Scientist: The target is a putative bacterial pterin-4-alpha-carbinolamine dehydratase.

Target sequence: MTTELLSDEQIATALQDLPDWTRSGDEISRTVQAESFPAAIALVDRVAEAAERAGHHPDIDIRWRTVTFTLSTHSAGGLTGRDIDLARQIDELAR

Starting minibinder sequence: GVSEEEARRRAREQLPEYFDFLRRFGFDVSVEDVEEYIDEDGYRVYRASIVAPDSDDPSRMRLYLVYATFDGDRLKELRVLNGKRPALTIHFF

Predicted starting complex, target first:
């Protein structure tokens, strides 16, 4: 439950277990192509619920059945454990 | 086809459904508080502001700007911005 910024080494280590996520500066993102638009919306609904429980939310871009989730802890100015934890949850929901 | 007045009426009739959709993501938008204008590209836009919990700190409230952009009577795009950063964007076409 720490909101401390992760070092580059900590981020690289965490991303070894998150191969579908790509880092760009202070953000990580994953793009998911669902089977259909309703499936994309259903995924986003599940992610929204997980984000509410965590008190931490991704930026979400939906283009038809393609969804991009972007995570950063903007109040901390970069990536924290909260970003990594939510990324893992999104992976489980996208499975 | 459809007159400008009829297209505007149809667009405005759709707002409650799309705003109900935004509630699924935590953005509670009131139809009564929308502004209407035509943007630089000629699309009709309904703009609202809402106060909702911060994405990083739910104990803090933040101002979000909501944009529903129509091409005639068809919703083209729905955006929710936190400052200049898009928090949610849905592209219908």
């Amino acid at each position: 439950m720490t909101t401390e910024l992760l070092s580059d080494e900590q981020i690289a280590t965490a991303l070894q277990d998150l191969p579908d996520w790509t880092r760009s500066g202070d953000e990580i993102s994953r793009t998911v192509q669902a089977e259909s638009f309703p499936a994309a919306i259903a995924l986003v609904d599940r992610v929204a619920e997980a984000a509410e429980r965590a008190g931490h939310h991704p930026d979400i871009d939906i283009r038809w059945r393609t969804v991009t989730f972007t995570l950063s802890t903007h109040s901390a100015g970069g990536l924290t454990g909260r970003d990594i934890d939510l990324a893992r949850q999104i992976d489980e929901l996208a499975r | 086809g459809v007159s400008e007045e009829e297209a505007r009426r149809r667009a405005r009739e759709q707002l409650p459904e799309y705003f109900d959709f935004l509630r699924r993501f935590g953005f509670d938008v009131s139809v009564e508080d929308v502004e209407e204008y035509i943007d630089e590209d000629g699309y009709r836009v309904y703009r609202a502001s809402i106060v909702a919990p911060d994405s990083d700190d739910p104990s803090r409230m933040r101002l979000y700007l909501v944009y529903a952009t129509f091409d005639g009577d068809r919703l083209k795009e729905l955006r929710v911005l936190n400052g200049k950063r898009p928090a949610l964007t849905i592209h219908f076409f």

All structures and binding outcomes here are computed, not measured.

The first mutant has Arg24Glu and Asp57Glu. The binder's helical Arg24 forms a salt bridge with target Asp45, and its Asp57 grazes target Gly55. What happens?

Colleague: Predicted binding is weaker, so the starting design remains the baseline. No reliable pose emerges. Glutamate facing Asp45 would replace attraction with repulsion, a plausible cause, though the edits aren't separated.

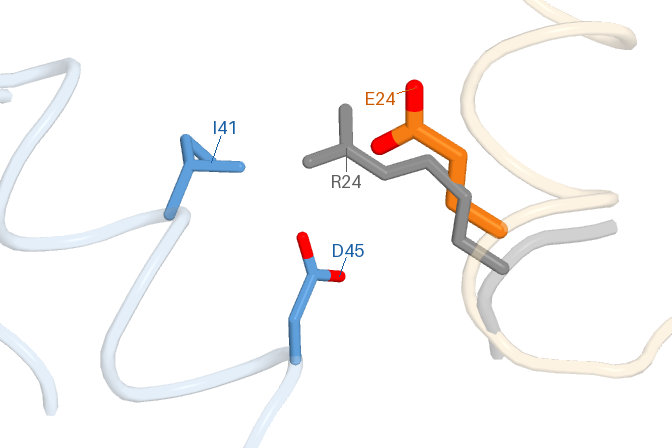
Arg24Glu near target Ile41 and Asp45, with the old side chain gray, the new one orange and target residues blue. In every panel, a dashed line is a polar contact in that particular model; a bond that most other predictions lack is treated as absent in the text.

Scientist: What about Ala87His? Ala87, in the binder's fifth strand, pairs its backbone with target Ile60.

Colleague: That is predicted to improve binding, and becomes the baseline. His87 keeps the pairing and adds a hydrogen bond to target Asp59, which alanine's methyl cannot offer. That probably explains the gain.

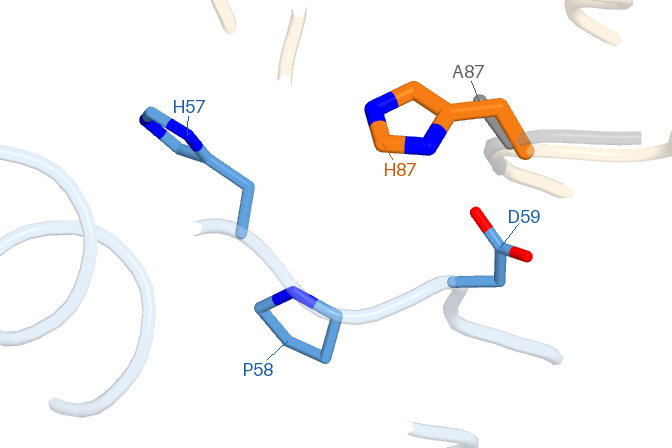
Ala87His beside target His57, Pro58 and Asp59.

Scientist: Next come Pro58Gln, Arg85Gln and Pro86Leu. Binder Pro58 rests on target Gly55. Arg85 salt-bridges target Asp59 and both packs against and hydrogen-bonds to His74, while Pro86 brushes Asp59.

Colleague: Together they are predicted to be very damaging, leaving no trustworthy pose. Neutral glutamine cannot form the salt bridge, and replacing two prolines may loosen the backbone. Either could contribute.

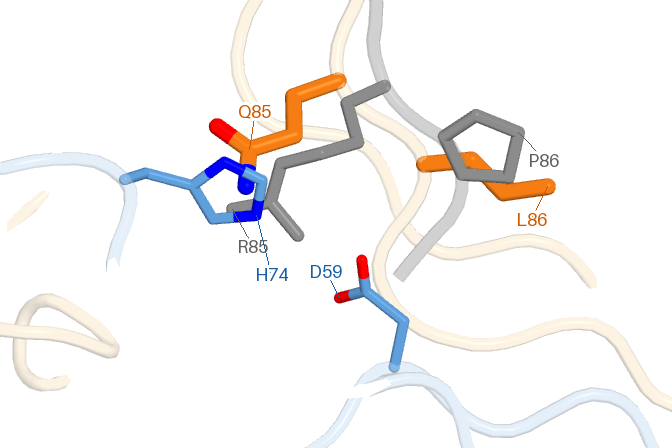
Arg85Gln and Pro86Leu with target Asp59 and His74.

Scientist: And His91Arg? Binder His91 hydrogen-bonds to target Asp61 and Arg63, leans on Arg63, and pairs its backbone with Ile62.

Colleague: It is predicted to impair binding. Arg91 gains a salt bridge to Asp61 and backbone pairing with target Trp64, and binder Phe92 reaches target Phe37. But the hydrogen bond to Arg63 gives way to two neighboring positive charges, which may outweigh those gains here.

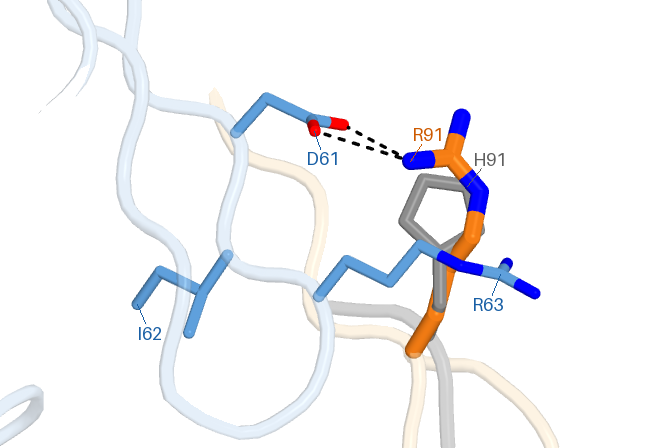
His91Arg alongside target Asp61, Ile62 and Arg63.

Scientist: Suppose we combine Ser55Asp, Arg85Tyr, His87Tyr and His91Ile. Binder Ser55, in a loop, holds target His57 through backbone hydrogen bonds and packing. The other three bond to target Asp59, His74, Asp61 and Arg63.

Colleague: Predicted binding is far weaker, and the binder's placement is uncertain. Several polar partners of the target's strand change at once, including the positive charge facing Asp59, so no single edit can be blamed.

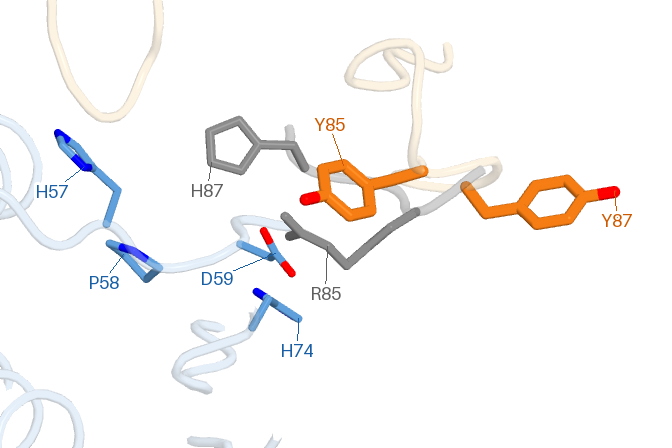
His87Tyr and Arg85Tyr, with the mutant laid onto the earlier design's pose, near target His57, Pro58, Asp59 and His74.

Scientist: How does Ile90Phe fare? Ile90, on the binder's pairing strand, packs against target Ile62.

Colleague: It is predicted to weaken binding. Phe90 still touches Ile62, so the contacts don't explain the loss. Perhaps a flat ring fits less well than branched isoleucine, which also favors strands.

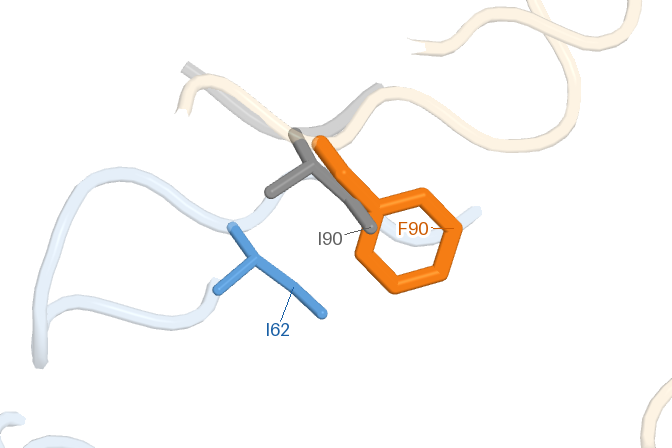
Ile90Phe against target Ile62.

Scientist: Then Thr89Tyr? Binder Thr89 makes backbone hydrogen bonds with target Ile60 and Ile62, and touches Asp61.

Colleague: This is predicted to impair binding severely, with no dependable pose. Threonine is compact and suits strands, and a large ring may disturb the middle of the pairing. The baseline still carries only Ala87His.

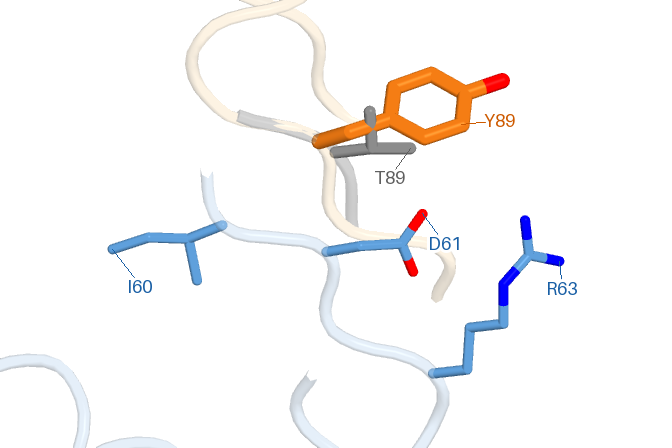
Thr89Tyr near target Ile60, Asp61 and Arg63.

Scientist: Take Asn82Leu, His87Val, His91Arg and Phe92Pro together. Binder Asn82 and Phe92 have no consistent target contact. His87 bonds to target Asp59, and His91 to Asp61 and Arg63.

Colleague: The set is predicted to be advantageous, and all four enter the baseline. Pro92 packs on target Phe37, and Arg91 extends the backbone pairing to Trp64, though it sits near Arg63's like charge. Val87 keeps its backbone pairing but loses the Asp59 bond, Leu82 stays out of contact, and binder Pro58 leaves target Gly55. Since His91Arg alone was unfavorable, its companions apparently offset it or change its setting.

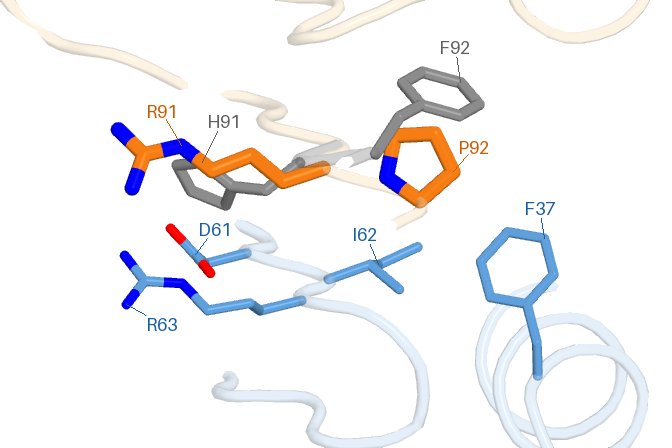
His91Arg and Phe92Pro with target Phe37, Asp61, Ile62 and Arg63.

Scientist: What of Phe21Leu with Asp56Tyr? The binder's helical Phe21 packs on target Ile41. Its loop residue Asp56 touches target Thr73 and hydrogen-bonds to His56, to the backbones of His74 and Ser75 and, through its own backbone, to Arg82.

Colleague: The pair is predicted to weaken binding. Leu21 still meets Ile41. Tyr56 lies against target His56, His57, Ser72 and His74 and bonds to His57's backbone, but aspartate's network is gone. That loss is the likelier cause, although neither edit is isolated.

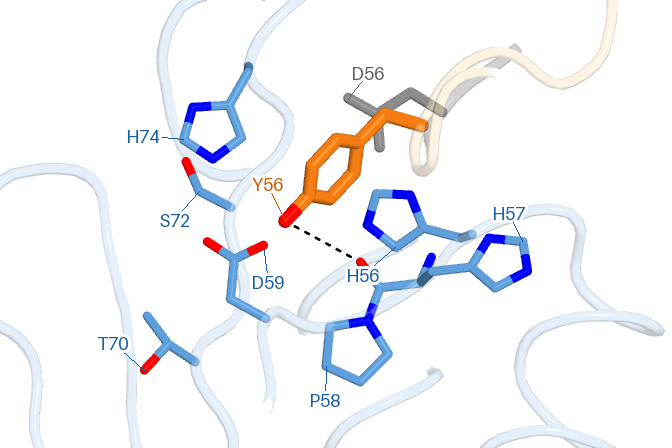
Asp56Tyr among target His56, His57, Pro58, Asp59, Thr70, Ser72 and His74.

Scientist: And Asp56Leu with Arg91Tyr? Binder Asp56 holds that same network, while Arg91 pairs with target Ile62 and Trp64 and lies against Arg63.

Colleague: Predicted binding is much weaker. Leu56 merely packs on target His56 and His74. Tyr91 keeps the pairing and packing without the charge repulsion, while binder Thr89 loses touch with target Asp61. I suspect mainly the leucine, whose side chain cannot hydrogen-bond.

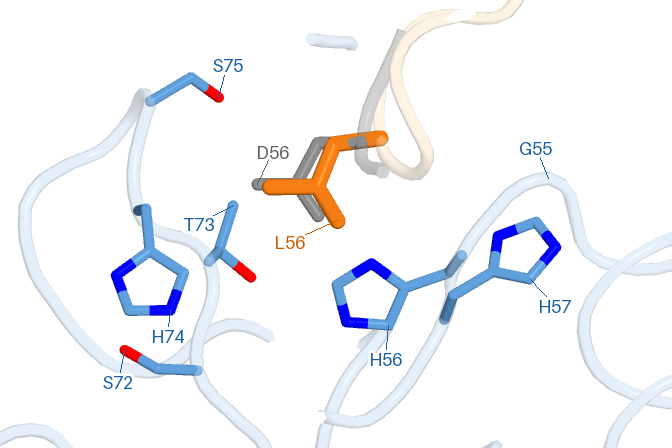
Asp56Leu amid target Gly55, His56, His57, Ser72, Thr73, His74 and Ser75.

Scientist: What does Arg85Lys do? Binder Arg85 packs on target Asp59 and His74, with a salt bridge to the former and a hydrogen bond to the latter.

Colleague: It is predicted to be damaging. Lys85 retains both polar links but no longer packs on Asp59. Charge alone seems insufficient, and arginine's broad, flat end may span the two residues better.

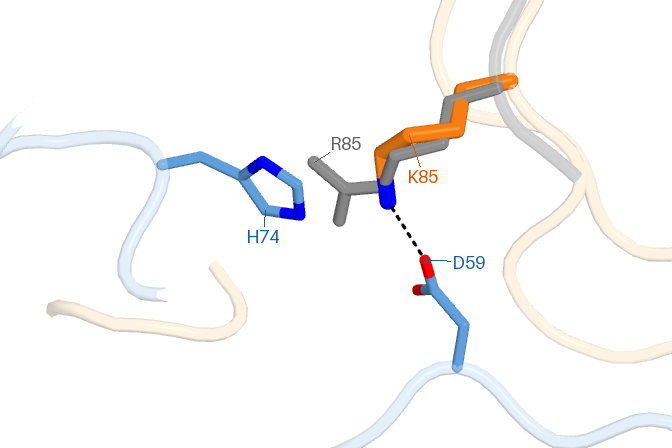
Arg85Lys with target Asp59 and His74.

Scientist: Consider Asp56Glu with Arg85Met. Binder Asp56 bonds into the target's His74 and Ser75 backbone, and Arg85 links target Asp59 and His74.

Colleague: They are predicted to impair binding greatly, and no convincing pose forms. Glutamate keeps the charge but may overreach the backbone groups, while methionine gives up the salt bridge. Their shares can't be told apart.

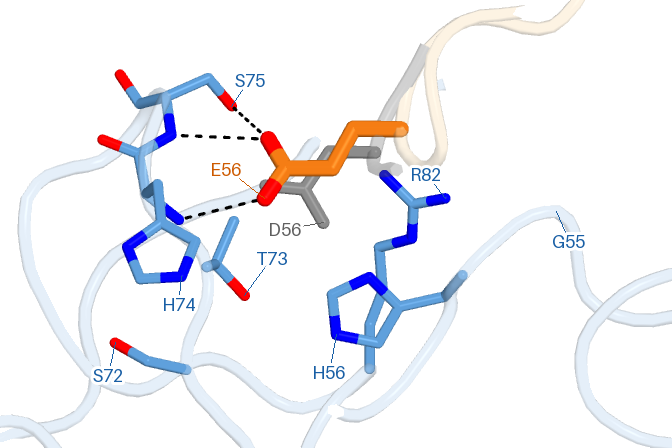
Asp56Glu near target Gly55, His56, Ser72, Thr73, His74, Ser75 and Arg82.

Scientist: How about Pro86Ala? Binder Pro86 only skims target Asp59.

Colleague: It is predicted to be tolerated, with essentially no change, and the baseline keeps proline. Ala86 makes the same marginal contact, suggesting that the ring contributes little here.

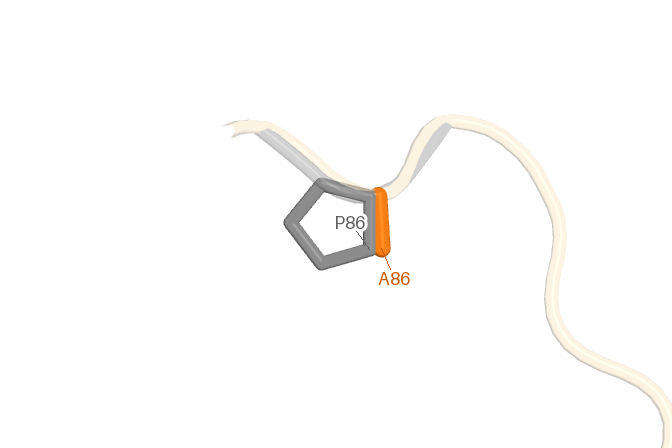
Pro86Ala, with no target residue close enough to draw.

Scientist: Now Phe21Leu with Phe27Leu. Binder Phe21 sits on target Ile41, and Phe27, in a loop, makes no lasting target contact.

Colleague: These are predicted to strengthen binding greatly, and both join the baseline. Leu21 shifts to target Asp45, and binder Ile90 now reaches Ile41. Binder Asp56 gains a hydrogen bond to target Ser75, and packs on His56 instead of bonding to it. Leu27 stays out of contact. The smaller side chains may let helix and strand settle better, but neither edit earns the credit alone.

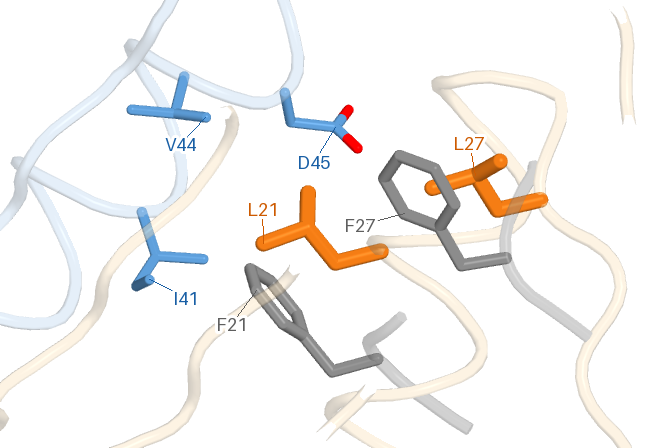
Phe21Leu and Phe27Leu with target Ile41, Val44 and Asp45.

Scientist: What if Pro92Phe restores the original residue? Binder Pro92, just past the strand, packs on target Phe37.

Colleague: Predicted binding is far weaker. Phe92 also touches Phe37, but the new contacts from binder Ile90 to target Ile41 and from Asp56 to Ser75 disappear. Proline's rigidity probably helps position the strand, so it may have mattered in the mutant that introduced it.

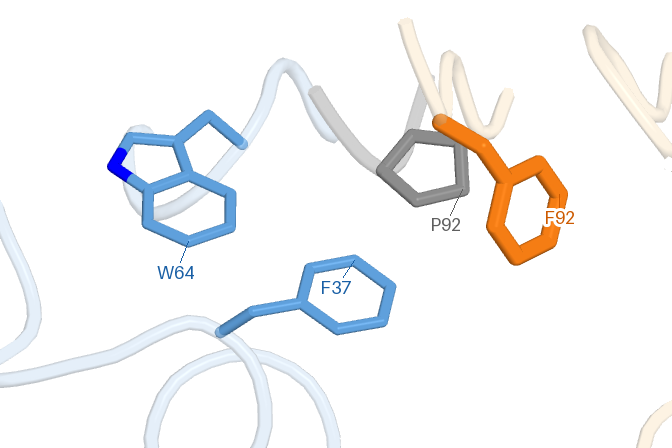
Pro92Phe beside target Phe37 and Trp64.

Scientist: Another mutant has Phe25Val, Arg85Glu, Val87Ile and Leu88Phe. The binder's helical Phe25 covers target Val44, Ala48 and Ile60. Arg85 holds target Asp59 and His74, Val87 pairs with Ile60, and Leu88 packs on it.

Colleague: The combination is predicted to be highly damaging. Val25 reaches only Ala48, and Glu85 faces like charges on target Glu27 and Asp59. Ile87 adds packing on Asp59 and Phe88 still meets Ile60, but binder Leu21 leaves target Asp45 and Ser55 loses its backbone pairing with His57. Reduced hydrophobic cover and charge repulsion are both plausible causes.

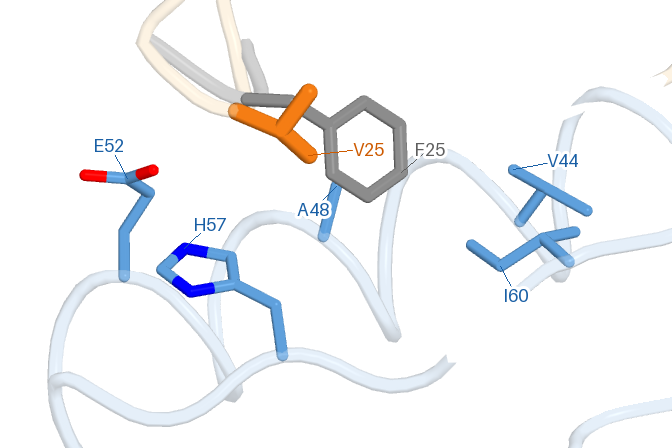
Phe25Val with target Val44, Ala48, Glu52, His57 and Ile60.

Scientist: And Pro16Ala, Glu17Arg and Glu32Asp? The first two lie in the binder's first helix and the third in a loop, none steadily touching the target.

Colleague: They are predicted to improve binding, and are carried forward. The new residues also stay off the target, but neighboring binder Tyr18 now packs on target Phe37. Removing a proline may regularize the helix, though that indirect effect is conjecture and the edits aren't separated.

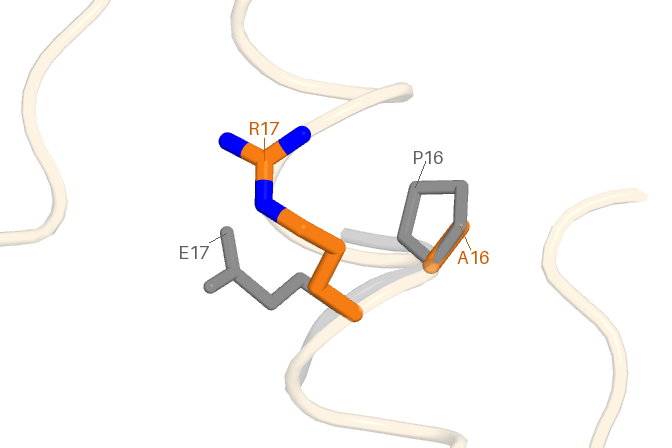
Pro16Ala and Glu17Arg, with no target residue near enough to draw.

Scientist: Which design is best overall?

Colleague: That last mutant, with a confidently modelled interface and far stronger predicted binding than the start. It carries Pro16Ala, Glu17Arg, Phe21Leu, Phe27Leu, Glu32Asp, Asn82Leu, Ala87Val, His91Arg and Phe92Pro.

Its sequence: GVSEEEARRRAREQLARYFDLLRRFGLDVSVDDVEEYIDEDGYRVYRASIVAPDSDDPSRMRLYLVYATFDGDRLKELRVLLGKRPVLTIRPF

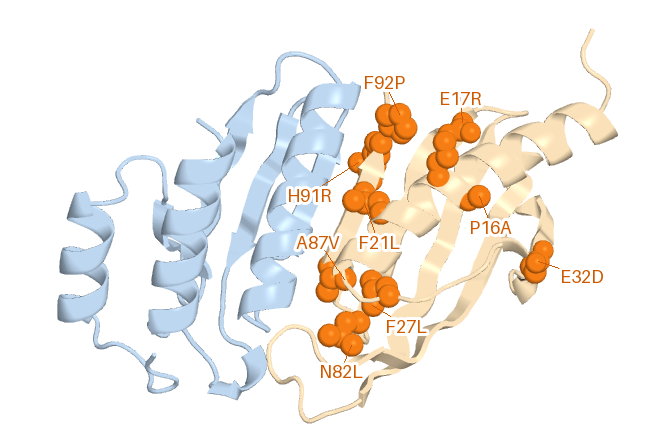
The whole final complex, with the target pale blue, the binder pale orange and side chains that differ from the start as orange spheres.

Scientist: So what does this target want from a binder?

Colleague: The predictions favor a strand that pairs with target Ile60, Ile62 and Trp64 through binder positions 87, 89 and 91. It does best with compact threonine at 89, isoleucine at 90 and proline at 92, the last two packing on target Phe37. Arginine at 91 succeeds only alongside other edits.

Beside it, binder Tyr18, Leu21, Phe25 and Leu88 cover the hydrophobic patch formed by target Phe37, Val44, Ala48 and Ile60. The favored polar anchors are binder Arg24 facing target Asp45, Arg85 spanning Asp59 and His74, and short, acidic Asp56 against the His74 and Ser75 backbone, with Ser55 holding His57.

The predictions argue against aromatic rings at binder positions 89, 90 and 92, and against even lysine at 85. Less directly, because other edits accompanied them, they discourage acids at 24 or 85, replacing Asp56 and shrinking Phe25.